Researcher: The target is an archaeal RNA 2',3'-cyclic phosphodiesterase, and the site spans several beta strands and nearby loops. The binder is a helical 65-residue minibinder.

Target sequence: MRTFIAIEIPFFREIEELQKSIEGRAKLVEEENMHITLKFLGEIEEKLIEKIKKIVEECKVDKFKISLQGVGFFPNERYIRVIWIGIDGYEPIVKMAKCIDEKLSKLGFEREKGYVPHLTVARAKGRVSIMNYDRFKNLKFGEVDVREVKIKNSTLTPKGPIYEDVAVIQL

Starting binder: DPILKEYRRLVEKYASAIKRGASEEEIAKHDRDAIEYVLKYSEDEEYMENFFRIYQQVLHEYLGL

Predicted complex (target, then binder):
Amino acid sequence: MRTFIAIEIPFFREIEELQKSIEGRAKLVEEENMHITLKFLGEIEEKLIEKIKKIVEECKVDKFKISLQGVGFFPNERYIRVIWIGIDGYEPIVKMAKCIDEKLSKLGFEREKGYVPHLTVARAKGRVSIMNYDRFKNLKFGEVDVREVKIKNSTLTPKGPIYEDVAVIQL
Amino acid sequence: DPILKEYRRLVEKYASAIKRGASEEEIAKHDRDAIEYVLKYSEDEEYMENFFRIYQQVLHEYLGL
């Protein structure tokens, strides 16, 4: 099962407005799929879920607040392939992600040095641009009270990925 | 995965050049090489996400970003 560890993100009106301002051919991340990835696990056996759940429990922090702010591009604004929103107050997410990464390495998962959380909102399928980019560049899209971390399953379909909850960890 | 390993190598050349204080021309060449590699796989969402993660990891490791 294709599995990842994530924080679900509400679909603020301003995120929808940003997505509607994308010109060109792009695949928009659906409302139900908005998330910040802490760790991608890849294809794993279901029997590992309980061990992974325990690791996330050991690495949880107290609930915290983040702010969704600013727009970025990968690889850059000339060659846009991914459009993403930045995260202010993300230090608790990094703390959890580093703890999880370290403990998962003992189960044979590859170590990931360096982690900067982000919220992907669209993927380019051709040349894209953002109408009224100056409005969004430094916009505060919303604040999120982070109270849970989830283990998610991903199934790829012709319509895009379907995400399902495998476990929920309360902070 | 050979594709992810090659991308990491290209980004490491870019980040290493910045760290060494290489010429603006050398840094730009390595940047272009990495971007061109990304564009080869532009239709593959999983590679785009993994390339983005690798980019962040390498820049953090080499440059503290």

Modeller: The binder meets that site mainly through its second and third helices. All structures and outcomes here come from computer prediction, and real binding may differ.

Researcher: Estimate whether E46N, Y55E and E61Q together improve, impair or maintain binding.

Modeller: They likely impair it greatly. The edits remove a salt bridge to target R2, a ring against target F74 and a glutamate beside target K113. The variant cannot be placed reliably, and no single edit can be blamed.

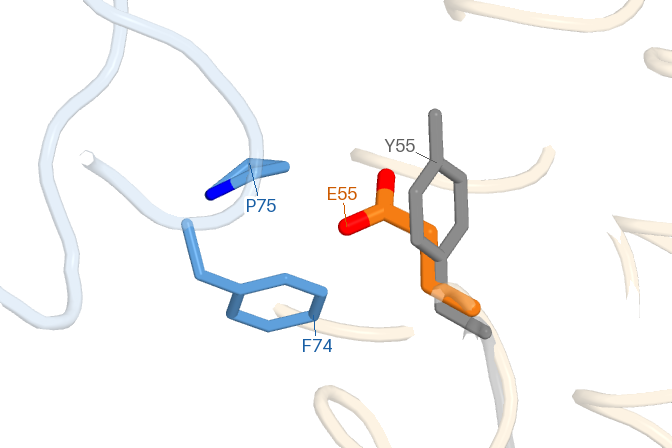
Y55E near target F74 and P75, with the old side chain gray, the new one orange and target residues blue. These views use one predicted model apiece and draw its polar contacts as dashes; the text goes by what most predictions agree on, which may be fewer bonds.

Researcher: Can I order E43D without worrying about losing binding?

Modeller: Predicted binding holds steady. Either acid in this binder loop only grazes target K125, so shortening it probably costs little. The start remains the working design.

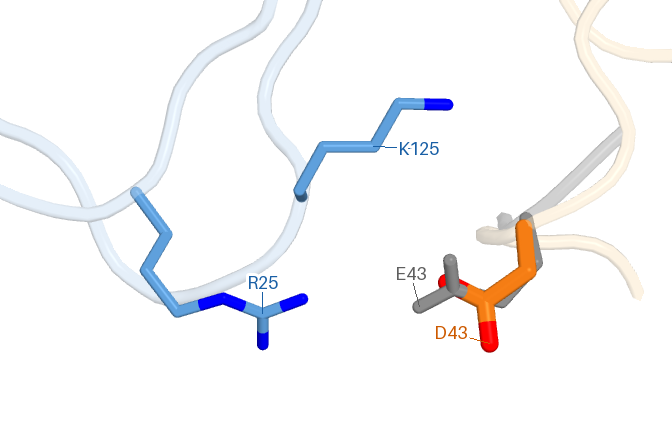
E43D with target R25 and K125.

Researcher: Do E46L, F51Y and F52Y make this a better binder?

Modeller: No, a far worse one is predicted, with no dependable placement. Originally both phenylalanines rest against target F74, and binder F52 also meets target W84 and H118. Burying new hydroxyls there may be costly, but the bridge to target R2 goes too.

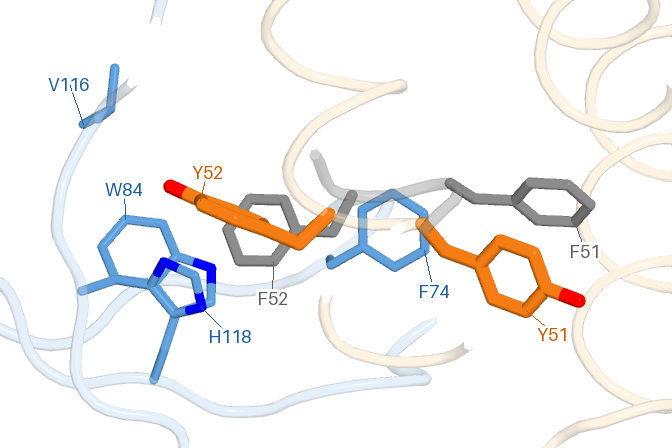
F51Y and F52Y with target F74, W84, V116 and H118.

Researcher: How does E45F stack up against the working design?

Modeller: Roughly level in predicted binding. The glutamate forms salt bridges with target K27 and K125, while the ring lies against both and still meets target R123. Contact with their long side chains may offset the lost charge pairing. The edit is not kept.

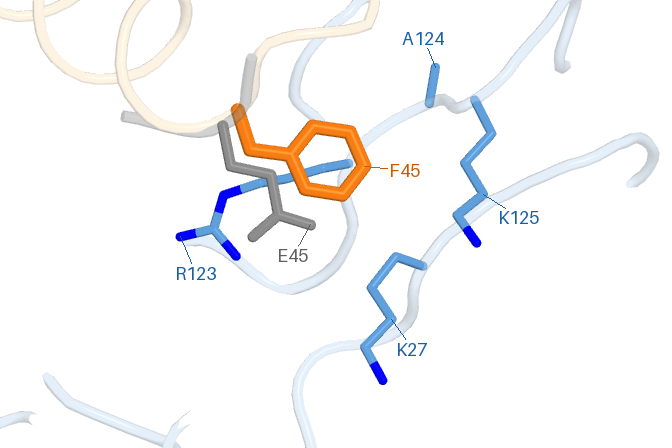
E45F with target K27, R123, A124 and K125.

Researcher: Should E43Q, E45P and E49H be considered a gain-of-binding candidate?

Modeller: No, a large loss is predicted, and the binder's position becomes uncertain. Binder E49 gives up a hydrogen bond to target T120 and a salt bridge to target R123, while binder E45 gives up its lysine partners. Proline might also disturb the third helix.

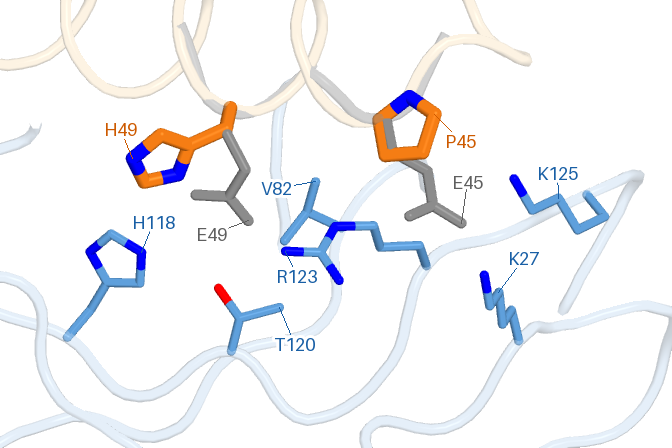
E45P and E49H, laid onto the earlier design's pose, near target K27, T120, R123 and K125.

Researcher: Consider V38I, E43Q and E46A. Do they raise, lower or preserve binding?

Modeller: They are expected to preserve it. Isoleucine meets target F74 and P75 as valine does, and glutamine stays peripheral. Alanine cannot bridge to target R2, suggesting that this bridge is dispensable here. We stay with the start.

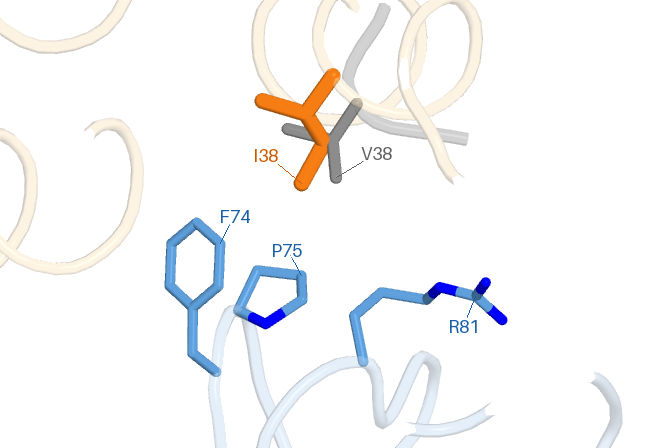
V38I with target F74, P75 and R81.

Researcher: Estimate whether D31E improves, impairs or maintains binding.

Modeller: It likely improves it. The aspartate in the second helix has no stable partner, whereas glutamate hydrogen-bonds to target N76. The charge is unchanged, so the extra reach is the probable cause. D31E enters the working design.

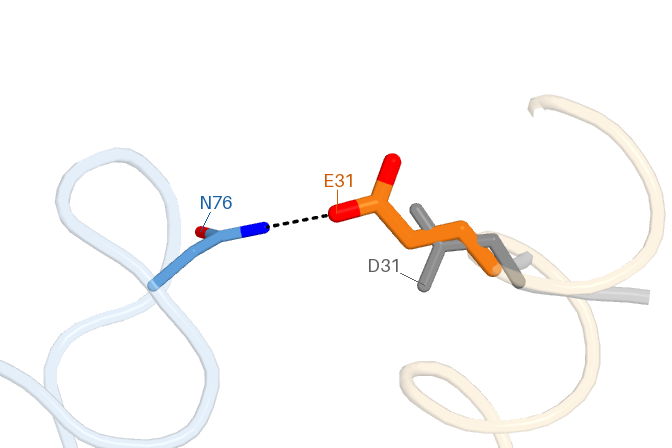
D31E with target N76.

Researcher: Can I order E61R without losing binding?

Modeller: Binding should hold steady, by the prediction. Binder E61 now has no lasting contact, and arginine only brushes target K113. The position seems too peripheral for its charge to matter much, and E61 stays.

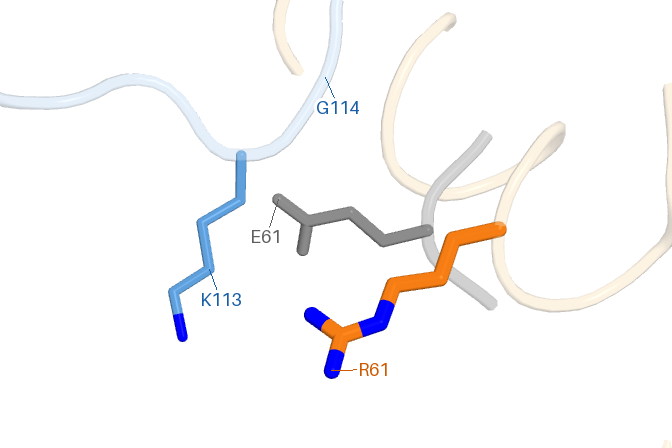
E61R with target K113 and G114.

Researcher: Do F52K and Q57L make a better binder?

Modeller: No, predicted binding is much worse, and no credible complex emerges. Binder F52 nestles among target F74, V82, W84 and H118, largely nonpolar surroundings that probably suit lysine poorly. Leucine also replaces a polar side chain along target E112, K113 and G114, so the causes are entangled.

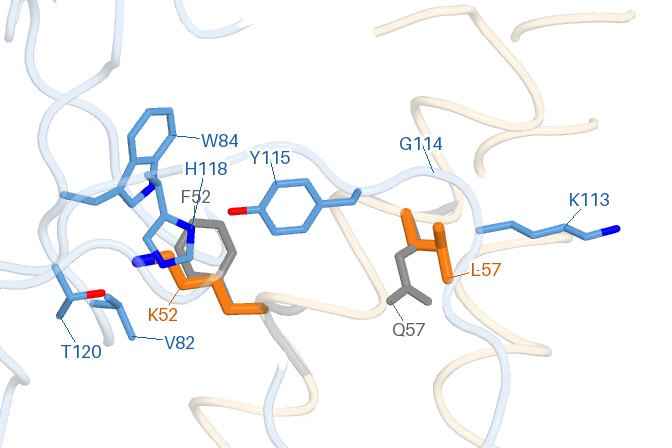
F52K and Q57L, laid onto the earlier design's pose, near target V82, W84, K113, G114 and H118.

Researcher: How does the candidate with I35V and E45D stack up?

Modeller: Ahead in predicted binding, and both edits are carried forward. Valine retains the contacts with target P75 and Y79, and aspartate retains the bridges to target K27 and K125. With the same partners as before, the contacts don't explain the gain.

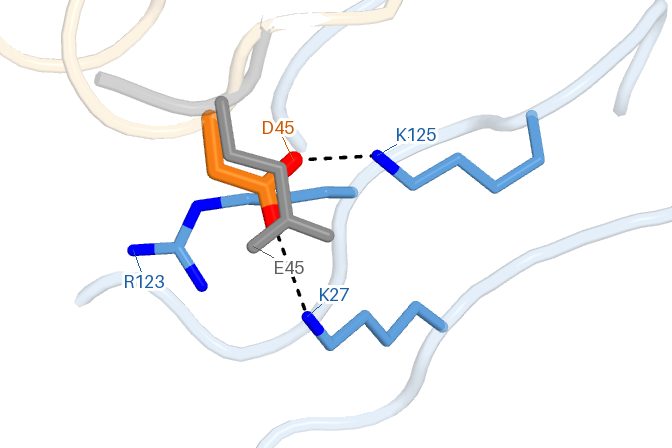
E45D with target K27, R123 and K125.

Researcher: Do L39A, Y55E and H60F amount to a gain of binding?

Modeller: No, a steep loss is expected. The binder shifts, alanine no longer reaches target R81, and position 60 moves from target V116 to G114. Binder D45 loses its bridge to target K27. Glutamate at 55 still meets target F74, but is plausibly a poor substitute for a ring there.

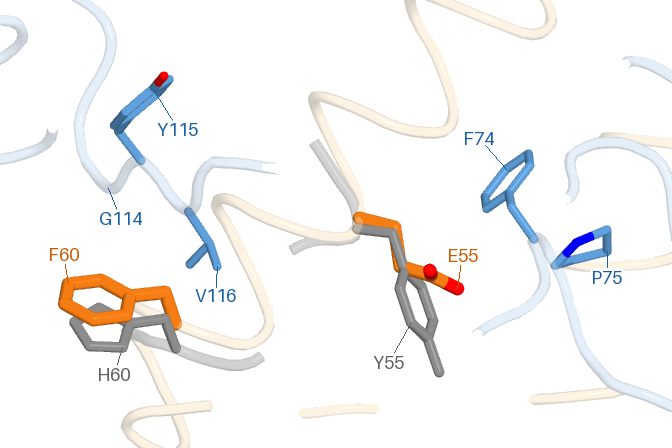
H60F and Y55E with target F74, P75, G114, Y115 and V116.

Researcher: Consider L39K, F52W and Q56Y. Do they raise, lower or preserve binding?

Modeller: They lower it sharply in the prediction, leaving the placement unresolved. Lysine brings a positive charge to where leucine meets target Y79 and R81. Tryptophan may overfill the space by target W84, and tyrosine replaces a glutamine hydrogen-bonded to target H118. Any of these could contribute.

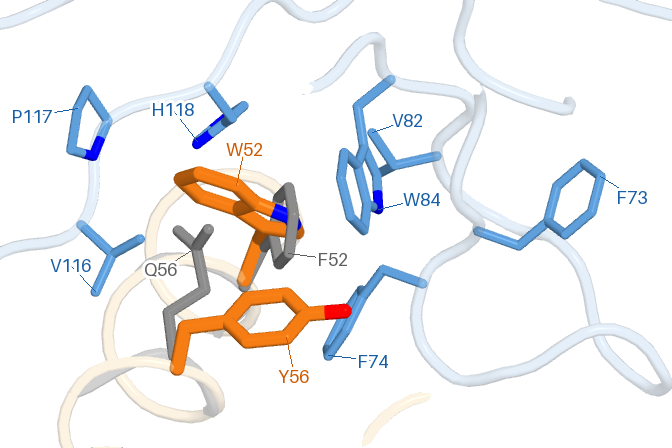
F52W and Q56Y, laid onto the earlier design's pose, near target F74, W84, V116 and H118.

Researcher: Estimate whether S42E, D45E and E49F improve, impair or maintain binding.

Modeller: They likely improve it, and all join the working design. The binder settles into a different position. Its E42 forms a salt bridge with target R81, which serine merely touches. Its F49 trades the bridge to target R123 for contact with target T37, F40 and Y115, a surface well suited to a ring.

Binder E45 leaves the lysines for target F40 and a hydrogen bond to target Y163. Binder Y14 and E31 also engage target R78, though some contact with target P75 is lost. The credit belongs to the set.

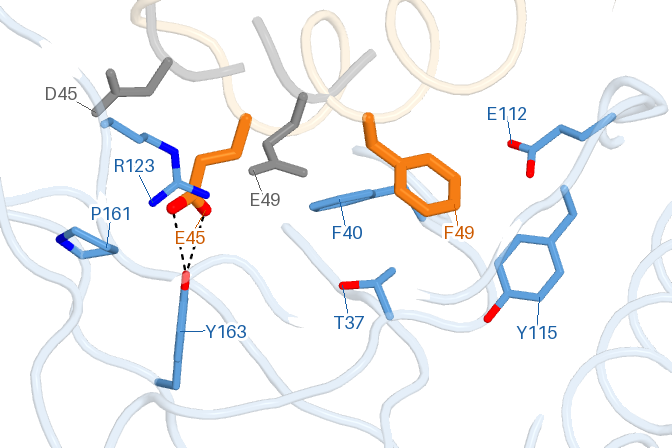
E49F and D45E with target T37, F40, Y115, R123 and Y163.

Researcher: Can I order E46V with M48L without losing binding?

Modeller: No, binding likely drops a long way. Valine loses the glutamate's contact with target F40, and leucine scarcely reaches target F74, which methionine lies against. Hydrogen bonds from binder Y14 to target R78 and binder Y55 to the target P75 backbone also vanish. The shorter, branched side chains may fit this arrangement poorly.

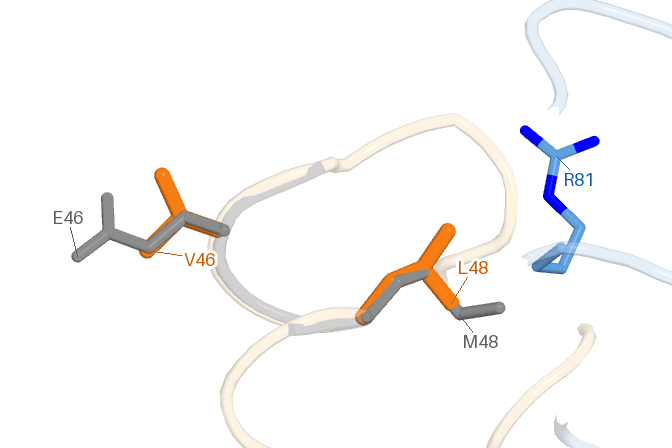
M48L and E46V near target R81, with the old binder laid onto the new pose.

Researcher: Do R32E and F52Y make a better binder?

Modeller: No, a much worse one is predicted. Position 32 only skims target Y79 either way. Tyrosine keeps target F74, W84 and H118 and adds V116, while binder Y14 loses its bond to target R78. An awkwardly buried hydroxyl is possible, but the contacts don't account well for so large a drop.

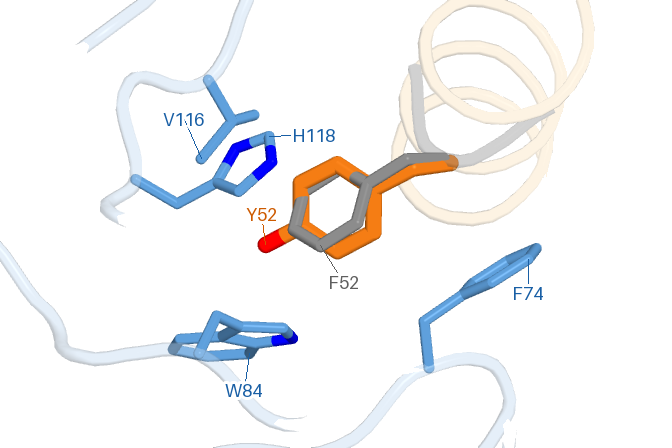
F52Y with target F74, W84, V116 and H118.

Researcher: How does the candidate with V38L, Q56F and L59E stack up?

Modeller: Ahead in predicted binding, so it becomes the working design. Leucine keeps target F74 and also reaches target R81. Position 56 switches from target V116 to F74, while binder F52 picks up V116. Position 59 has no stable contact before or after. Fuller nonpolar coverage of target F74 may explain the gain, though no edit is isolated.

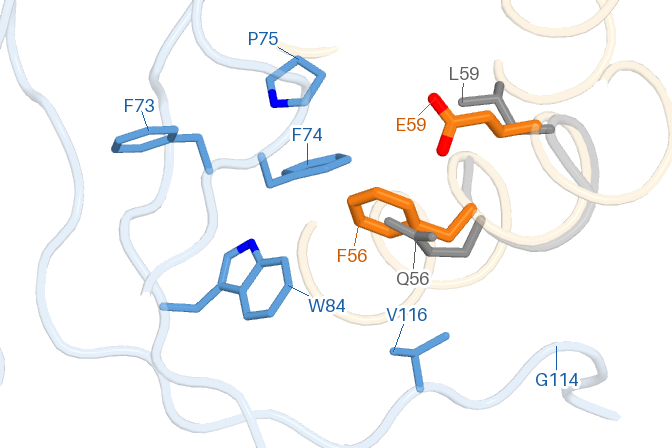
Q56F and L59E with target F73, F74, P75, W84 and V116.

Researcher: Which design is best overall?

Modeller: That one, with a confidently modelled interface and predicted binding far better than the start. It carries D31E, I35V, V38L, S42E, E49F, Q56F and L59E, with position 45 back to glutamate.

Final binder: DPILKEYRRLVEKYASAIKRGASEEEIAKHERDAVEYLLKYEEDEEYMFNFFRIYFQVEHEYLGL

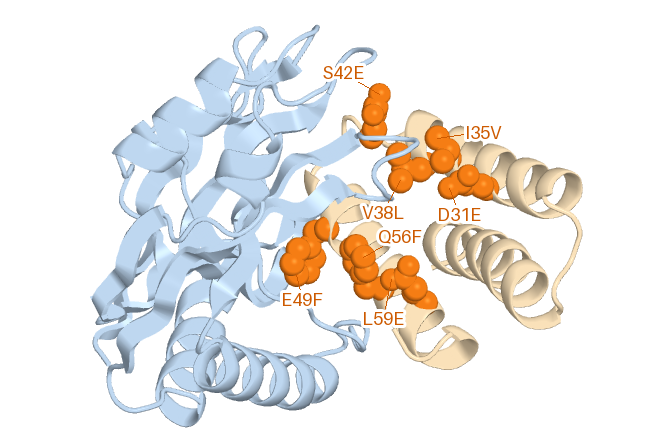
The whole final complex, with the target pale blue, the binder pale orange and side chains that differ from the start as orange spheres.

Researcher: What does this target want from a binder?

Modeller: The predictions favor a nonpolar, largely aromatic cluster around target F74, supplied by binder L38, M48, F51, F52, Y55 and F56. Binder F52 also spans target W84, V116 and H118, binder F49 covers target T37, F40 and Y115, and binder V35 and L39 meet target Y79 and R81 respectively.

Around that core, they favor acids with enough reach: binder E31 for target N76 and R78, E42 for target R81, E45 for target Y163 and E46 for target R2 and F40. Binder positions 43 and 61 look tolerant in the earlier arrangement.

They disfavor replacing binder F52 with tyrosine, tryptophan or lysine, putting glutamate at 55 or proline at 45, exchanging L39 for alanine or lysine, and shortening 46 and 48 together. Each of those warnings comes from combined edits, so the blame on any one position remains an inference.